The target was the Spi protease inhibitor domain-containing protein from Bacteroidota.

Target sequence: MRYIYSLSLILLLACSDNGKGALKQENKLKQEAVAVAEKYAMSQLTLPLKNVDASGIIFIGNEQKKYIIDPSKVFTGLINDDEDTDAIVTLTSFRDNYIDMIEQLIIITEEGKLLMIRSVESDMKVLTIRNGIITAKVPTYSRNSPLYNCEACQEIKNYRYINGNLEEVK

Starting binder: MSEERLSPEERRRRNNRLSSLVSSFLARAKRLGVTDERSQRKLFTHLANAAGIDDDDNELIFAYARHMYLEFLKRRAAEQAQ

Computed backbone of the complex, before any changes:
Amino acid sequence: MRYIYSLSLILLLACSDNGKGALKQENKLKQEAVAVAEKYAMSQLTLPLKNVDASGIIFIGNEQKKYIIDPSKVFTGLINDDEDTDAIVTLTSFRDNYIDMIEQLIIITEEGKLLMIRSVESDMKVLTIRNGIITAKVPTYSRNSPLYNCEACQEIKNYRYINGNLEEVK
Amino acid sequence: MSEERLSPEERRRRNNRLSSLVSSFLARAKRLGVTDERSQRKLFTHLANAAGIDDDDNELIFAYARHMYLEFLKRRAAEQAQ
């Protein structure tokens, strides 16, 4: 490893190639958000063990309860009124063979650090975070059995994070 | 008021069906001795289709079911080493 000074050159190139620098910063932010979610999950359990499978899915659990984090499904964007990019991580827990809870971890950037500020119980599947609006798929379970794969069994809804809650807009 | 949350009854029904799928997978994987992930996925998909379960969470449920099976294999190996 003789080319350590290449880091300084990379910084100069990042100033001239914002596309690659922005993508690497986004990936770093996602990794940090996952680490925050892991700490939260561990804090909820007695004597937790961590396991990561071949697909990169993270399991944190004990004999009673397991948390699952899929690092490929971390979403980033502006959530509060500051200009720093934030994140949402979905944390799903299982007890025995049941889904116990699905939580959306609201993680904000404050003074360059990611902080988990809220866990919101919701079955939503986040699609995007853009301009303070969280867009998600939400199950309706309206008239049809969940045995059918039907797009009408889900709705697209928009949310803002207001006063510690996800509030639907419109 | 929106319907963005499942009712307690809807949540219970979803959980019961998913629990049956995980239990069936574990029982069949143990009986058949399926060792590789590709074969485990085929078994899970077969059982899900046979039960008429086409849930958006099937990939997550498979990841969990496989994790439970691998924990079983670790426990069995530890017991046989004693």

All structures and effects on binding described here were computed, not measured.

## Mutant 1: Leu18Ile

Leu18, in the binder's first helix, rested against target Ile99. Its mutation to isoleucine was predicted to be harmless but no help, and the starting design remained the template. Ile18 met the same target residue, suggesting that either branched shape could supply this hydrophobic contact.

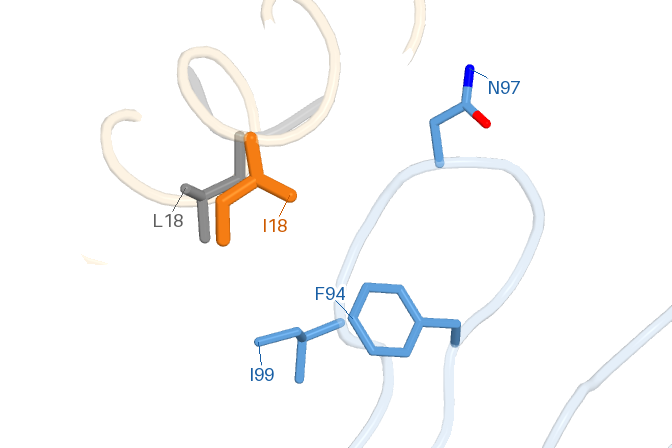
Binder Leu18Ile beside target Phe94, Asn97 and Ile99, with the old side chain gray, the new one orange and the target's residues blue. Here and below, any dashes link polar atoms that lie close in one sampled model; a bond that most other predictions lack is treated as absent in the text.

## Mutant 2: Leu18Arg and Ile61Val

Leu18Arg put a charged residue beside target Ile99, while Ile61Val shortened a third-helix side chain that lay against target Phe94 and Ile99. Predicted affinity was essentially unchanged, and neither mutation was kept. Arg18 still touched Ile99, plausibly through its hydrocarbon stem, whereas Val61 only grazed its two partners. The salt bridge from binder Arg14 to target Asp123 also disappeared without evident net cost.

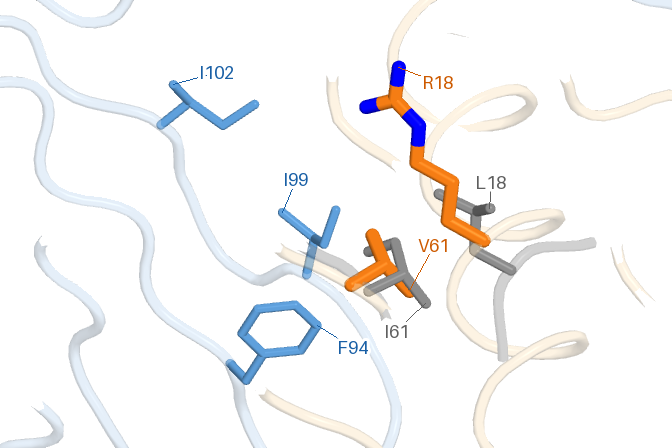
Binder Leu18Arg and Ile61Val with target Phe94, Ile99 and Ile102.

## Mutant 3: Arg5Lys

Arg5, in the binder's opening loop, made only glancing contact with target Glu121. With lysine there, the mutant came out level in the prediction and was set aside. Lys5 was just as peripheral, which probably explains the tolerance, although the binder moved and its Asn15 lost contact with target Tyr98.

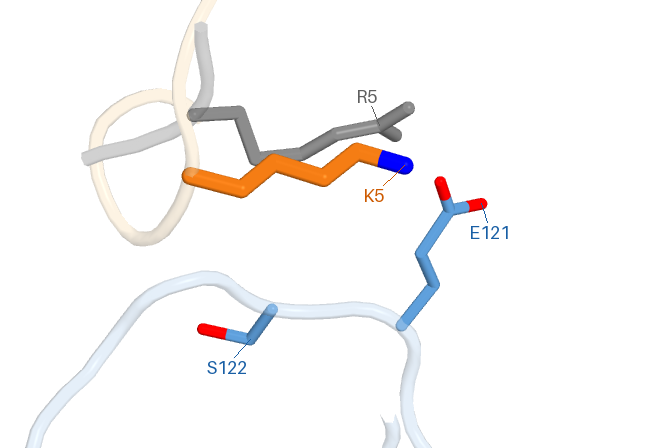
Binder Arg5Lys with target Glu121 and Ser122.

## Mutant 4: Asp56Pro and Tyr64Phe

Both mutations fell in the binder's third helix. Asp56 formed a salt bridge with target Lys137, while Tyr64 lay against target Lys66, Ile68, Phe94 and Asp96 and hydrogen-bonded to the Asp96 backbone. The pair made no appreciable difference to predicted binding, so the template stood.

Pro56 merely skimmed the target, and the bridge from binder Arg14 to target Asp123 was lost again. Phe64 gave up the hydrogen bond but stayed against Lys66, Ile68 and Phe94, and touched target Asn97. The ring therefore seemed to matter more than its hydroxyl.

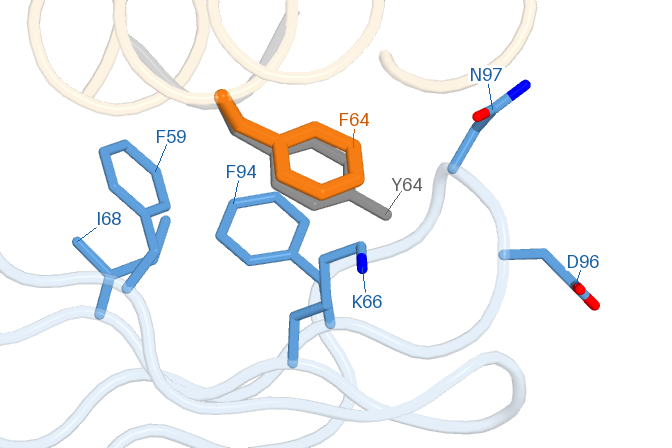
Binder Tyr64Phe among target Phe59, Lys66, Ile68, Phe94, Asp96 and Asn97.

## Mutant 5: Ala63Pro

Binder Ala63 sat within the third helix, against target Ile57. Proline here was predicted to diminish binding severely and was rejected. No reliable bound arrangement emerged. Proline lacks the backbone amide hydrogen that a helix needs, so it may have distorted the segment carrying binder Leu60 and Tyr64.

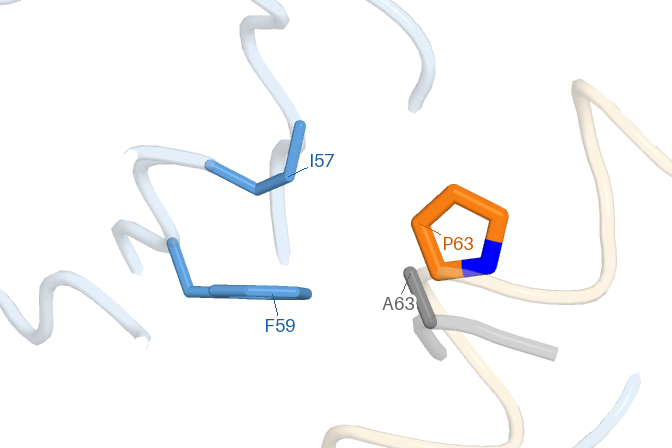
Binder Ala63Pro with target Ile57 and Phe59.

## Mutant 6: Leu6Ala and Leu60Asn

In the binder's opening loop, Leu6 touched target Tyr141; in its third helix, Leu60 nestled against target Ile68, Thr92 and Phe94. The double mutant came out far behind in the prediction and was dropped. Its position on the target was uncertain. Putting a polar amide on a largely hydrophobic patch was a likely cause, but the effect of Leu6Ala could not be separated.

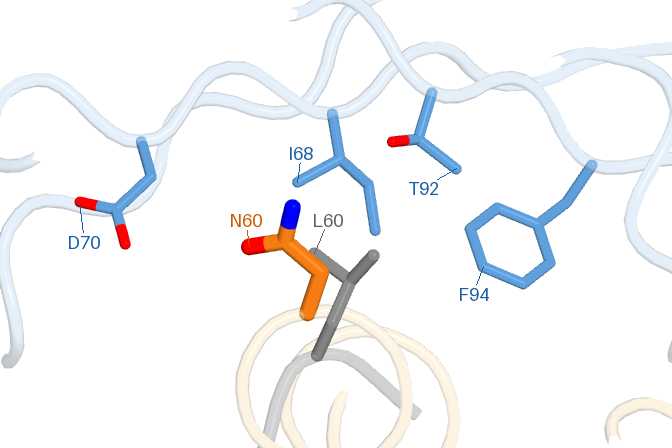
Binder Leu60Asn with target Ile68, Asp70, Thr92 and Phe94.

## Mutant 7: Glu10Thr and Leu60Phe

Glu10Thr shortened a first-helix residue lying against target Tyr141, and Leu60Phe enlarged the side chain facing target Ile68, Thr92 and Phe94. Predicted affinity was lower, and the template was retained. Again the binder could not be placed with confidence. The patch may have had too little room for a rigid ring, though Glu10Thr could also have been responsible.

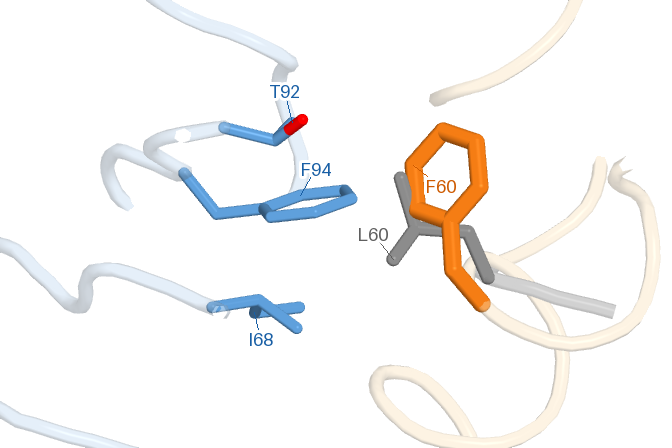
Binder Leu60Phe with target Ile68, Thr92 and Phe94.

## Mutant 8: Met1Phe and Arg17Leu

Binder Met1 had no consistent partner on the target, while Arg17, in the first helix, leaned on target Leu147. Together, the mutations were predicted to boost binding, and this mutant became the template.

Phe1 settled against target Val120, Ser122, Met124, Tyr159 and Leu166, a mostly nonpolar surface suited to an aromatic ring. Leu17 only brushed target Pro146. Binder Leu6 gained contact with target Pro139, and binder Arg11 lost its salt bridge to target Glu121. The new terminal anchor was the more obvious explanation, but neither mutation was tested alone.

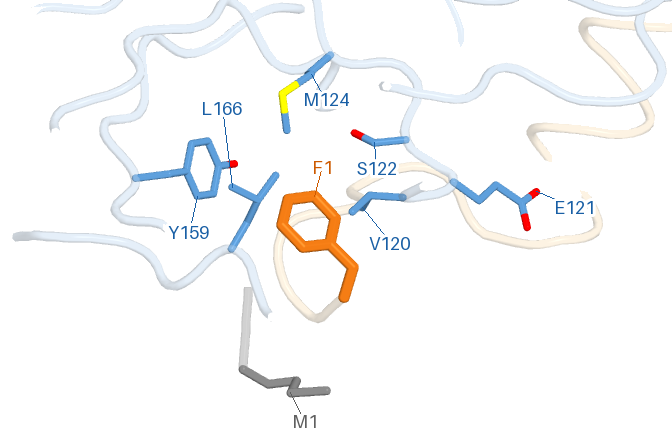
Binder Met1Phe with target Val120, Ser122, Met124, Tyr159 and Leu166, the old binder superimposed on the new pose.

## Mutant 9: Phe1Asn and Ser23Ala

Phe1Asn replaced the ring on the patch around target Met124 and Tyr159, and Ser23Ala removed a first-helix hydrogen bond to target Asn97. The combination was predicted to be harmful and was not adopted. The binder repositioned, leaving Asn1 in faint contact with target Asn165 and Ala23 scarcely reaching Asn97. This fitted an anchoring role for Phe1, although the missing hydrogen bond may have contributed.

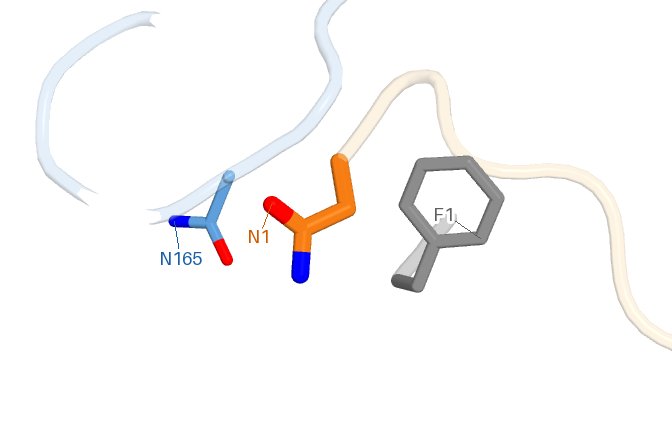
Binder Phe1Asn with target Asn165, the old binder superimposed on the new pose.

## Mutant 10: Glu3Arg

Glu3, in the binder's opening loop, held its negative charge near that of target Glu168. With arginine in its place, predicted affinity was higher, and the mutation joined the template. Arg3 formed no salt bridge and only grazed target Val138 and Pro139, so relief of repulsion was the likeliest reason. The gain came even though binder Phe1 lost contact with target Val120, Ser122 and Met124.

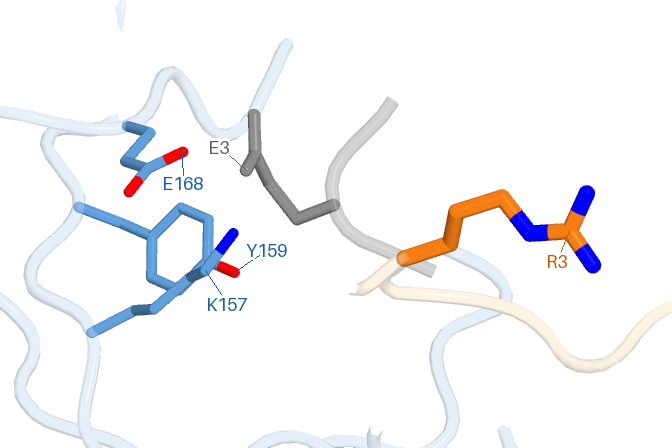
Binder Glu3Arg with target Lys157, Tyr159 and Glu168.

## Mutant 11: Lys74Gln

Lys74, late in the binder's third helix, just reached target Asn51. The glutamine mutant came out behind in the prediction, so lysine stayed. Gln74 had no persistent target partner, and binder Leu6 picked up a contact with target Pro146. These small changes did not explain the result.

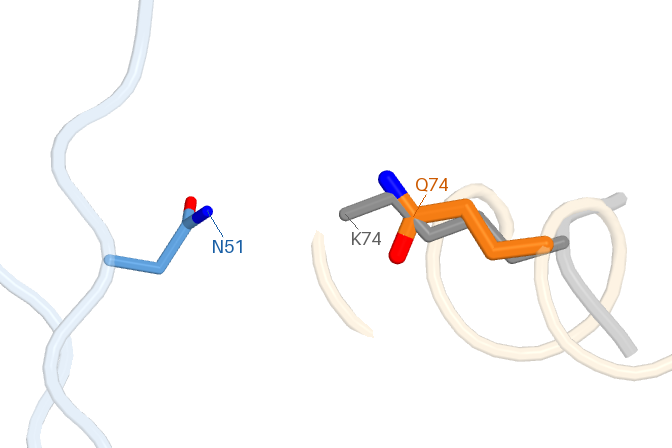
Binder Lys74Gln with target Asn51.

## Mutant 12: Ile53Lys and Asp57Trp

Binder Ile53, in the loop before the third helix, lay against target Tyr148, and Asp57, within that helix, formed a salt bridge with target Lys125. Predicted affinity was much lower after the two mutations, and both were discarded. The modelled complex was too uncertain to yield contacts. Exchanging a hydrophobic contact for a charge, or a charge pair for a bulky indole, could each have disrupted this region.

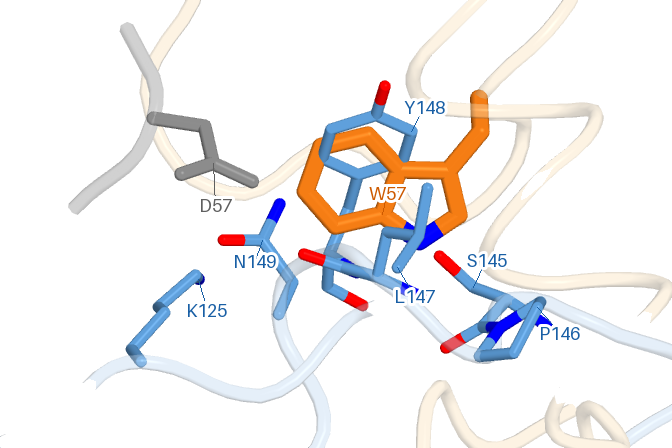
Binder Asp57Trp with target Lys125, Leu147, Tyr148 and Asn149, the mutant superimposed on the template's pose.

## Mutant 13: Leu18Gln

This mutation placed a polar amide in the first helix, where binder Leu18 touched target Ile99. It was predicted to boost binding greatly and was carried into the template.

Gln18 kept the Ile99 contact, added target Tyr98 and hydrogen-bonded to the Ile99 backbone. Neither isoleucine nor arginine had made that bond in the earlier template, so the benefit probably came from the amide's particular reach and geometry. The binder also settled differently: its Phe1 regained target Ser122, its Ser19 bonded to the backbone of target Asp96, and its Tyr64 bonded to target Asn97. These gains apparently outweighed the loss of contacts from binder Leu6 and Arg14 to target Asp123, and from binder Glu10 to target Tyr141.

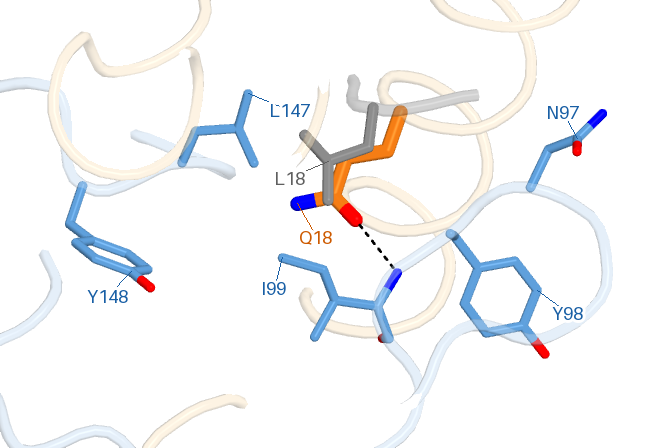
Binder Leu18Gln with target Asn97, Tyr98, Ile99, Leu147 and Tyr148.

## Mutant 14: Leu6Arg

Binder Leu6 lay against target Tyr141 from the opening loop. Arginine was predicted to be neutral, and the template kept leucine. Arg6 preserved the tyrosine contact and added a salt bridge to target Asp123. The cost of drawing both charges out of water may have cancelled their attraction.

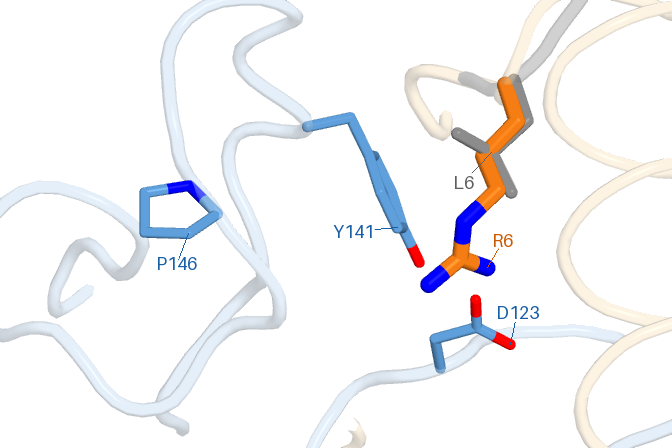
Binder Leu6Arg with target Asp123, Tyr141 and Pro146.

## Mutant 15: Tyr64Val

In the template's third helix, Tyr64 spanned target Lys66, Ile68, Phe94 and Asn97, with a hydrogen bond to the last. Valine was predicted to be very harmful and was not kept.

Val64 touched target Phe59, Ile68 and Phe94 but no longer reached Lys66 or Asn97. As the binder moved, its Phe1 lost target Ser122 and its Arg13 lost target Pro146. A new backbone hydrogen bond from binder Ser19 to Asn97 did not compensate, nor did separating binder Arg5 from the like charge of target Lys157. Since phenylalanine had been tolerated earlier, loss of the broad aromatic ring was the probable cause.

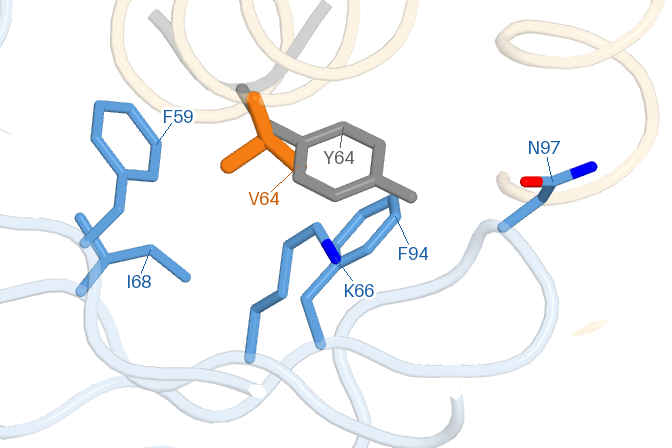
Binder Tyr64Val with target Phe59, Lys66, Ile68, Phe94 and Asn97.

## The resulting design

Mutant 13 was the best design overall. It carried Met1Phe, Glu3Arg, Arg17Leu and Leu18Gln, and came out far ahead of the start in the prediction, with a confidently modelled interface.

Final sequence: FSRERLSPEERRRRNNLQSSLVSSFLARAKRLGVTDERSQRKLFTHLANAAGIDDDDNELIFAYARHMYLEFLKRRAAEQAQ

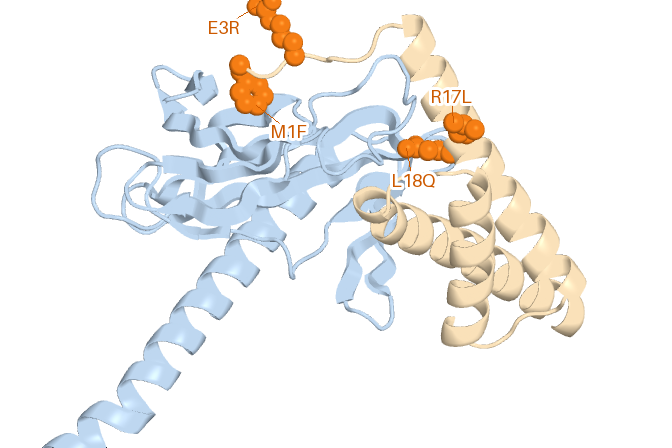
The whole final complex, with the target pale blue, the binder pale orange and side chains that differ from the start as orange spheres.

## What this target wants

The predictions favored an unbroken third helix presenting an aromatic ring at binder position 64 and leucine at 60 to target Ile68 and Phe94. In the first helix, they favored glutamine at 18, able to lie against target Tyr98 and Ile99 while bonding to the backbone. In the opening loop, they favored phenylalanine at 1, against target Tyr159 and Leu166, and arginine over glutamate at 3. Keeping binder Ile53 hydrophobic and Asp57 acidic, opposite target Lys125, also looked prudent. The evidence for positions 1, 53, 57 and 60 came only from paired mutations.

The predictions argued against proline at binder position 63, valine at 64 and, for unclear reasons, glutamine at 74. Salt bridges to target Asp123 appeared to count for little, so the modelled results favored well-fitted nonpolar contacts and hydrogen bonds to the target's Asp96–Ile99 stretch over adding a charge pair there.